User: The target is a YCII-related domain-containing protein: MFIVTVTYTAPLEDVEPLRPAHGDWLKQQIARRTLLVAGRQKALTGGVYLAPQMPVEDLGRLLATDPYVVGGVADHTVTEFTPHLVVPGLEALTVYE

The starting binder is an antibody Fv: VH: EVQLVQSGAEVKKPGASVKVSCKASGYTFTDHNIHWVRQAPGQGLEWIGGIIFSIDKAVYRRKFQGRVTMTADTSTSTVYMELSSLRSEDTAVYYCARQIDPFAFDVWGQGTLVTVSS VL: DVQVTQSPSSLSASVGDRVTITCRSSQSTSDKIRQLLFSWYLHKPGKAPQLLIYEAKKRASGVPDRFSGSGSGTDFTLTISSLQPEDFATYYCMQGNYSRGTFGQGTKVEIK

How does it sit on the target?

Reply: Every structure and outcome here is predicted, not measured. H: and L: mark the binder's heavy and light chains, target residues have no prefix, and numbering is sequential along each chain.

In CDR-H2, H:Ile52, H:Ile55, H:Lys57 and H:Val59 cover Leu18, Pro67, Val70 and Gly71. In CDR-L1, L:Lys32, L:Ile33 and L:Leu36 meet Val56, Glu57, Gly60 and Val78. CDR-L2 faces Arg61, while L:Tyr98 and L:Ser99 of CDR-L3 lie along the largely helical stretch from Leu63 to Val70.

User: Does the L:Y98V variant weaken or strengthen association with the target?

Reply: It is predicted to weaken it, so the start remains the running best. L:Tyr98 rests against Leu63, Ala64 and Val69, whereas the valine design has no reliable pose. Valine may be too short to cover this nonpolar patch.

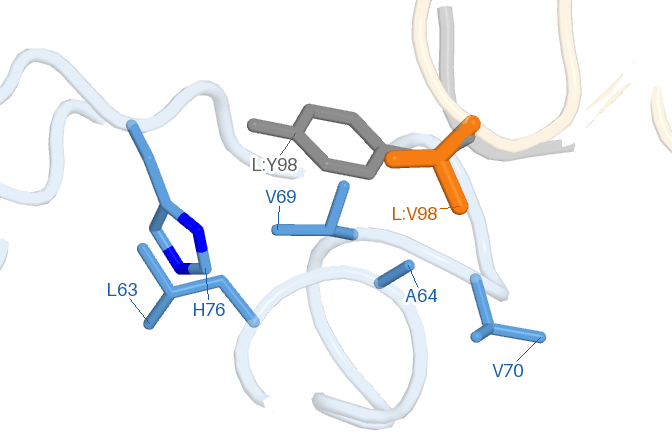
L:Y98V is shown with the old side chain gray, the new one orange, and target residues including Leu63, Ala64 and Val69 blue. Only one of the repeated predictions is pictured each time, with dashes for its possible hydrogen bonds; a bond that most other predictions lack is treated as absent in the text.

User: Relative to the running best, would L:I33D + L:S99T be expected to raise or lower binding?

Reply: Lower it, most likely, so neither is kept. L:Ile33 touches Gly60 and Val78, and L:Ser99 hydrogen-bonds to the backbone of Val69 and Val70. The new design cannot be placed confidently. Burying a charge or crowding the backbone could each be responsible.

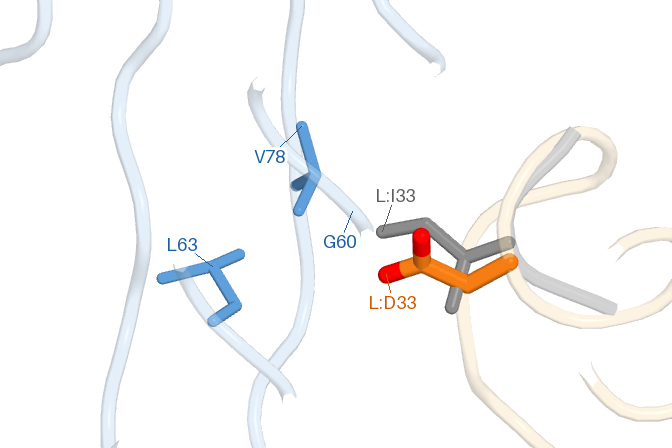
L:I33D is overlaid on the earlier pose beside Gly60, Leu63 and Val78.

User: What consequence does L:S30L have for binding?

Reply: Predicted binding becomes stronger, making this the running best. L:Ser30 in CDR-L1 has no stable contact, but leucine reaches Val56 and Val78, probably burying more hydrophobic surface. L:Leu36 also picks up Arg61.

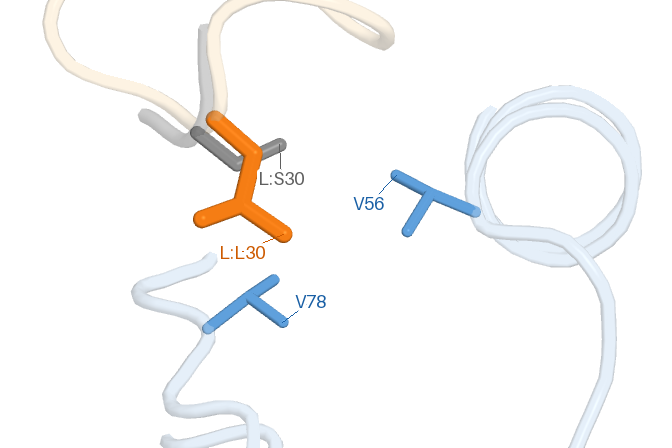
L:S30L is shown with Val56 and Val78.

User: Give me a call on H:I55L: keep, cut, or indifferent?

Reply: Keep; modelled binding improves, and it joins L:S30L. Leucine touches Leu18, Pro67 and Val70 just as isoleucine does. However, H:Lys57 gains a hydrogen bond to the Gly71 backbone and H:Val59 reaches Gly72, suggesting that the different branching lets the loop settle better.

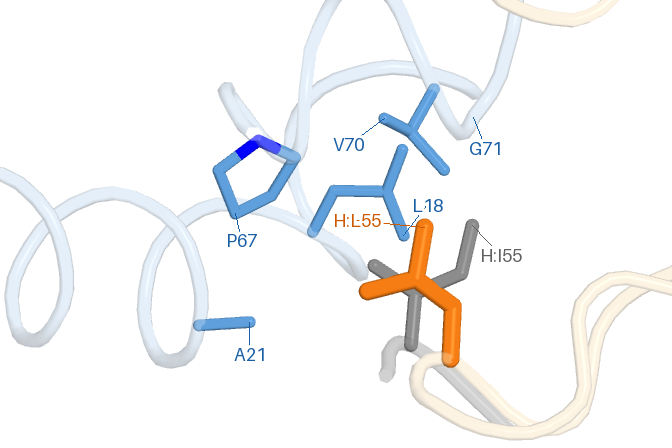
H:I55L is shown among Leu18, Ala21, Pro67, Val70 and Gly71.

User: Gain, loss or no change from H:L55W?

Reply: A large predicted loss, so leucine stays. Its fit against Leu18, Pro67 and Val70 gives way to an uncertain pose. Tryptophan is probably too bulky for a site that accommodates leucine or isoleucine.

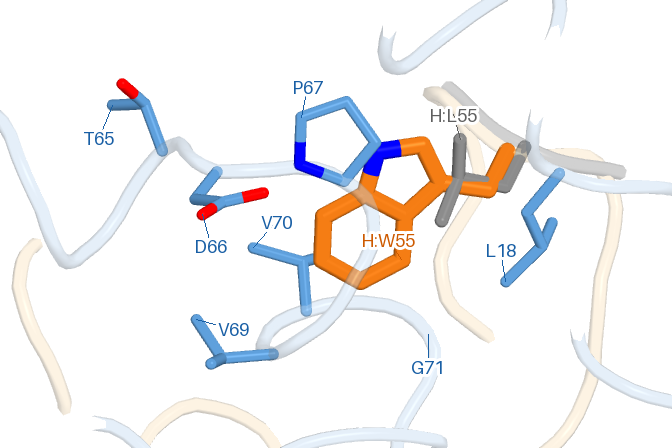
H:L55W is overlaid on the earlier pose near Leu18, Pro67 and Val70.

User: L:S99V: keep or toss, binding-wise?

Reply: Toss; computed binding worsens sharply. L:Ser99 hydrogen-bonds to the target backbone at Val69 and Val70, and no dependable pose emerges with valine. Losing the hydroxyl, adding a branch, or both may be the cause.

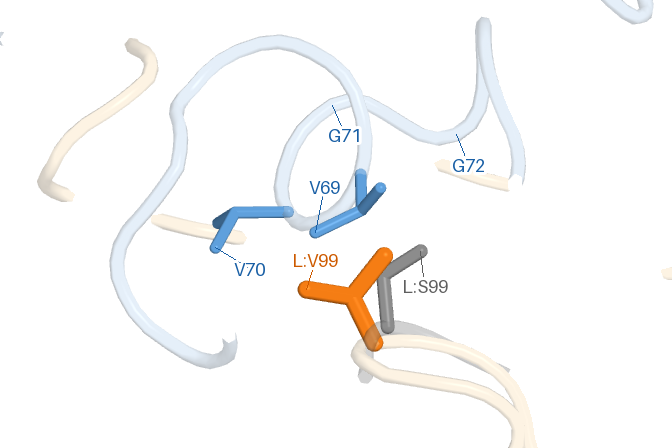
L:S99V is overlaid on the earlier pose beside Val69, Val70, Gly71 and Gly72.

User: Does L:L36K weaken or strengthen the association?

Reply: It weakens it greatly in the prediction and is dropped. L:Leu36 lies across Glu57, Gly60 and Arg61, while the lysine design's placement is unclear. Despite the nearby glutamate, lysine may pack poorly and repel Arg61.

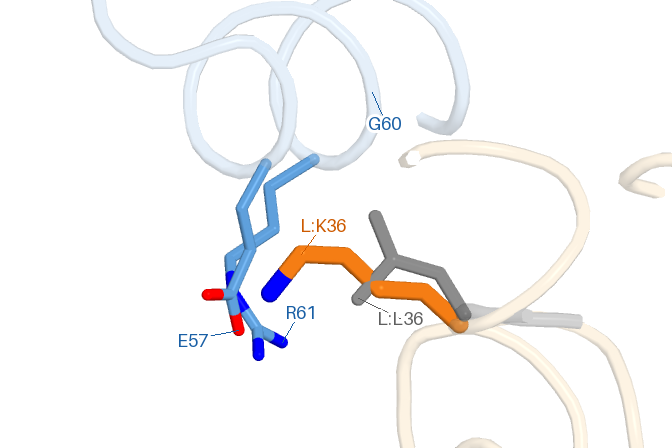
L:L36K is overlaid on the earlier pose beside Glu57, Gly60 and Arg61.

User: Would L:Y98M be expected to raise or lower binding?

Reply: Lower it, most likely by a lot, so tyrosine stays. Methionine still meets Leu63, Ala64 and Val69, although H:Lys57 loses its bond to Gly71. Together with the valine result, this suggests that the patch favors a broad, rigid ring over hydrophobicity alone.

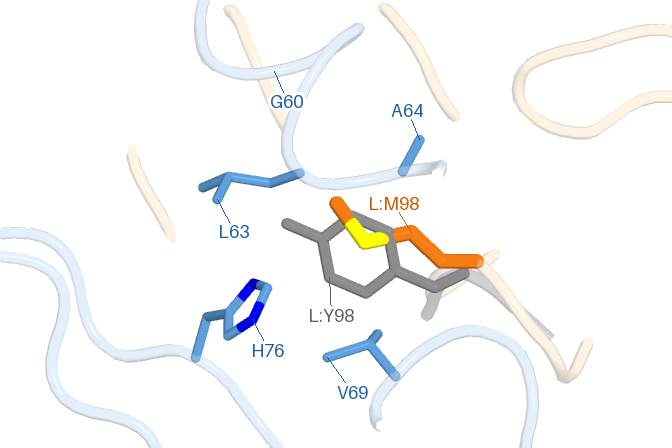
L:Y98M is shown with Gly60, Leu63, Ala64 and Val69.

User: What does L:I33Y + L:E55D do to binding?

Reply: Predicted binding becomes much weaker, and both are dropped. In the running best, L:Ile33 touches Val56 and Gly60, and L:Glu55 forms a salt bridge with Arg61. The new pose is unreliable. Tyrosine may crowd the helix, or the shorter aspartate may miss Arg61, but their effects cannot be separated.

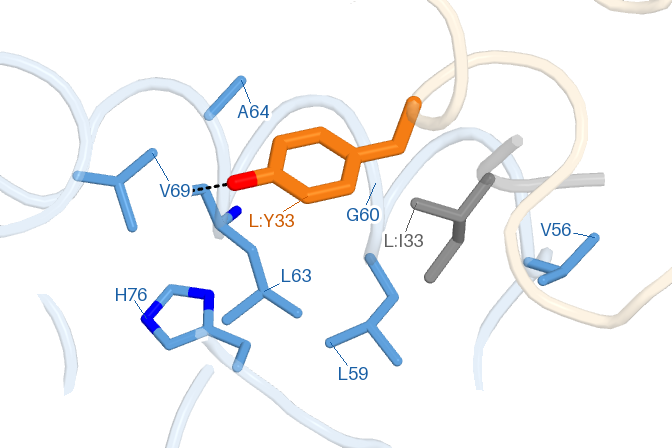
L:I33Y is shown near Val56, Leu59, Gly60 and Leu63.

User: Your call on L:I33T: keep, cut, or indifferent?

Reply: Indifferent; modelled binding is about flat, so isoleucine stays. Threonine retains Gly60 but loses Val56, and CDR-H2 sheds some contacts. Meanwhile, L:Asp31 reaches Val78 and L:Arg34 hydrogen-bonds to the His76 backbone, which may compensate.

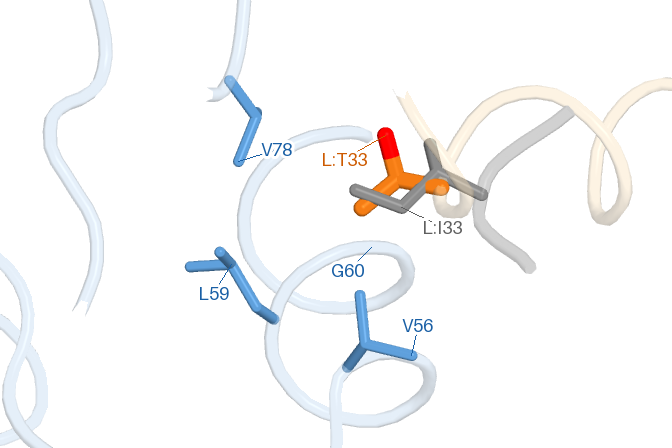
L:I33T is shown with Val56, Leu59, Gly60 and Val78.

User: Gain, loss or no change from L:Y98R + L:S99N?

Reply: A large computed loss, so neither is carried forward. The original pair supplies CDR-L3's nonpolar packing and backbone hydrogen bonding, and the replacements yield no trustworthy pose. Arginine may suit the Leu63 patch poorly, though the larger asparagine could also contribute.

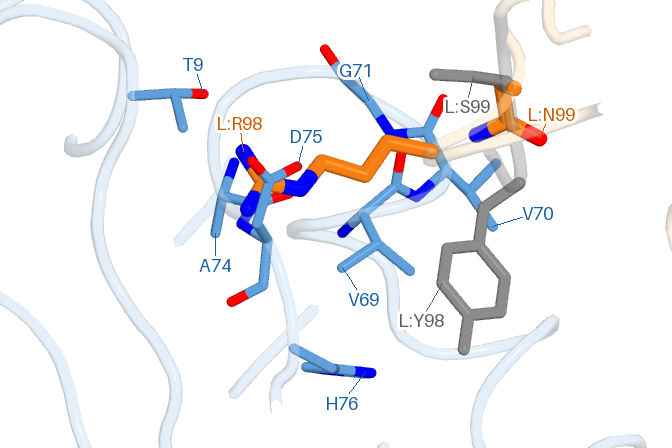
L:Y98R + L:S99N is overlaid on the earlier pose near Val69, Val70, Asp75 and His76.

User: L:K58H + L:G96S: keep or toss?

Reply: Keep; predicted binding improves, and both enter the running best. L:Lys58 in CDR-L2 sits near the similarly charged Arg61, so a mostly neutral histidine may ease repulsion. Neither that histidine nor CDR-L3 position 96, before or after, contacts the target consistently. Elsewhere, L:Lys32 regains a salt bridge with Glu57 seen in the start, and L:Tyr98 gains a hydrogen bond to the Gly60 backbone. Either mutation could account for the improvement.

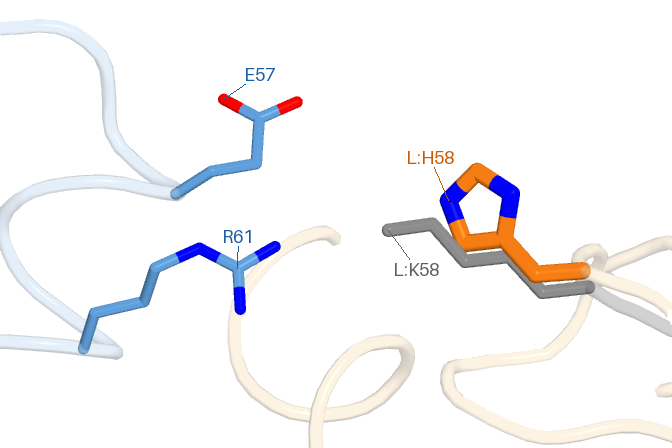
L:K58H is shown with Glu57 and Arg61.

User: Does H:K57V + L:I33L weaken or strengthen the association?

Reply: It is expected to weaken it greatly, so both are dropped. H:Lys57 leans on Leu18 and bonds to the Gly71 backbone, whereas valine only grazes them. L:Leu33 trades Gly60 for Val78, and L:Leu30 loses Val56. Both chains are disturbed, so neither mutation can be singled out.

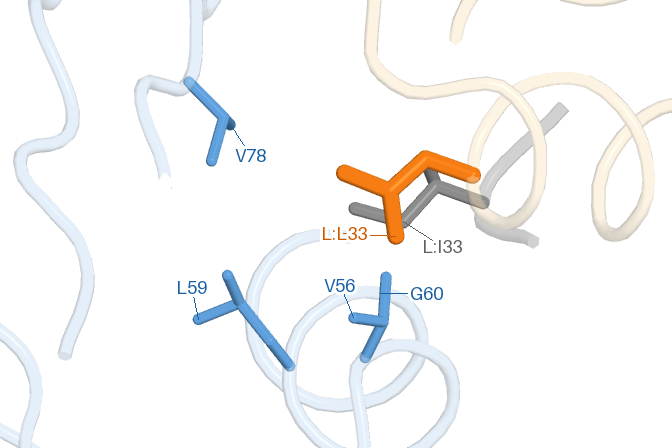
L:I33L is shown with Val56, Leu59, Gly60 and Val78.

User: Relative to the running best, would L:L37F raise or lower binding?

Reply: Neither; expected binding is about unchanged, so leucine stays. L:Leu37 in CDR-L1 has no lasting contact, while phenylalanine reaches Ala64. H:Lys57 also gains packing against Gly71, but L:Tyr98 loses its bond to Gly60, perhaps cancelling the gains.

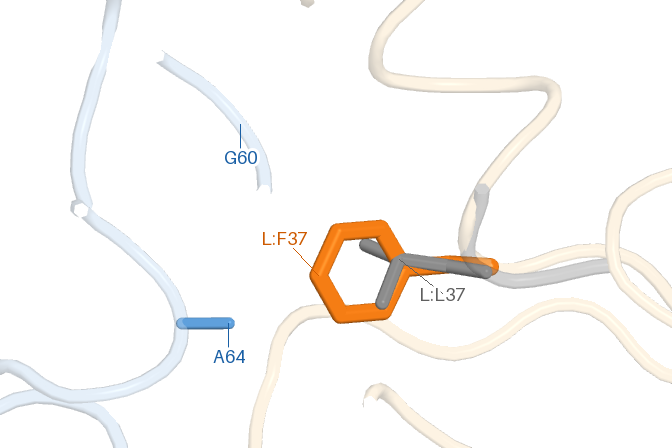
L:L37F is shown with Gly60 and Ala64.

User: What consequence does L:K32Y have for binding?

Reply: Computed binding becomes far weaker, so lysine stays. L:Lys32 lies against Val56 and pairs with Glu57. Tyrosine touches Val56 and Val78 but cannot form that salt bridge. It may also displace L:Leu30, which loses Phe2 and Val56, while H:Val59 loses Gly72.

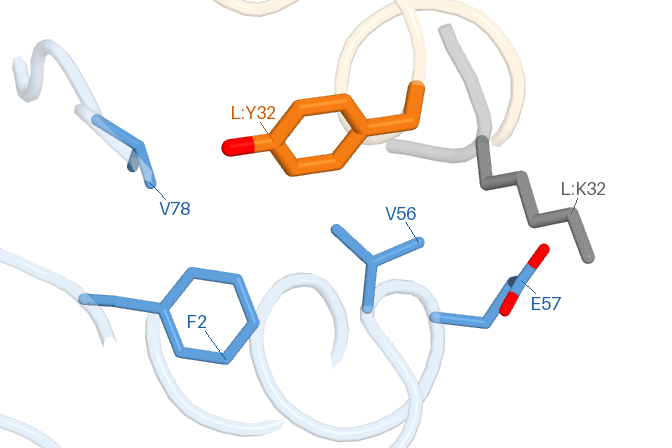
L:K32Y is shown with Phe2, Val56, Glu57 and Val78.

User: Give me a call on L:S28Y: keep, cut, or indifferent?

Reply: Indifferent; predicted binding is roughly flat, so serine stays. L:Ser28 in CDR-L1 only brushes His76, and tyrosine merely skims His76 and Thr77. L:Tyr98 loses its Gly60 bond without evident cost. Position 28 seems too peripheral to add much.

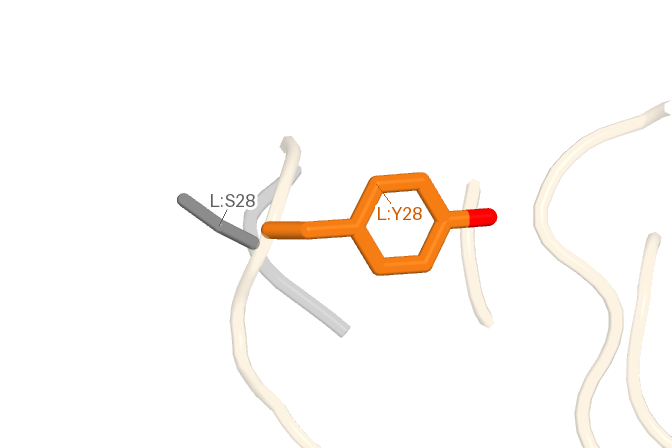
L:S28Y is shown with no target residue near enough to draw.

User: Which design ranks best overall?

Reply: The one carrying H:I55L + L:S30L + L:K58H + L:G96S. It is predicted to bind far better than the start, with a confidently modelled interface.

Its sequence is: VH: EVQLVQSGAEVKKPGASVKVSCKASGYTFTDHNIHWVRQAPGQGLEWIGGIIFSLDKAVYRRKFQGRVTMTADTSTSTVYMELSSLRSEDTAVYYCARQIDPFAFDVWGQGTLVTVSS VL: DVQVTQSPSSLSASVGDRVTITCRSSQSTLDKIRQLLFSWYLHKPGKAPQLLIYEAKHRASGVPDRFSGSGSGTDFTLTISSLQPEDFATYYCMQSNYSRGTFGQGTKVEIK

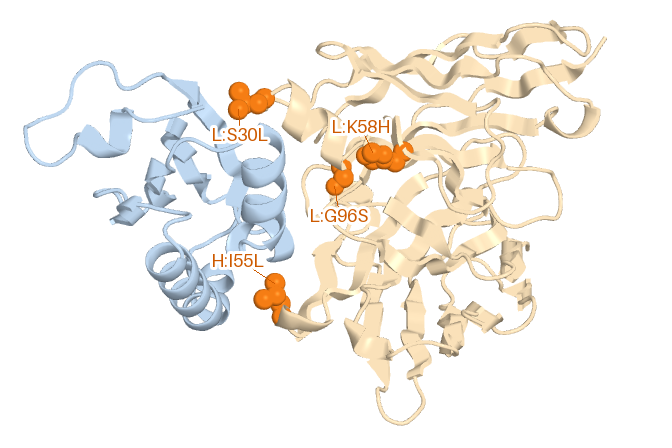
The final complex has the target pale blue, the binder pale orange, and side chains that differ from the start as orange spheres.

User: What does this target want from a binder?

Reply: The predictions favor medium-sized hydrophobic side chains: H:Leu55 against Pro67 and Val70, L:Leu30 against Phe2, Val56 and Val78, and L:Leu36 across the helix at Gly60. They also favor aromatic L:Tyr98 over Leu63, Ala64 and Val69, with small, polar L:Ser99 beside it. L:Ser99, H:Lys57 and L:Arg100 hydrogen-bond to the backbone of Val69, Gly71 and Gly72, respectively.

The preferred design matches charges too, pairing L:Lys32 with Glu57 and L:Glu55 with Arg61. There is some latitude in CDR-L1, where L:Tyr28, L:Thr33 and L:Phe37 are each tolerated.

The predictions argue against tryptophan-sized bulk at H:Leu55, removing the ring of L:Tyr98, a nonpolar branch at L:Ser99, trading the charge of L:Lys32 for a ring, and probably positive charge beside Arg61.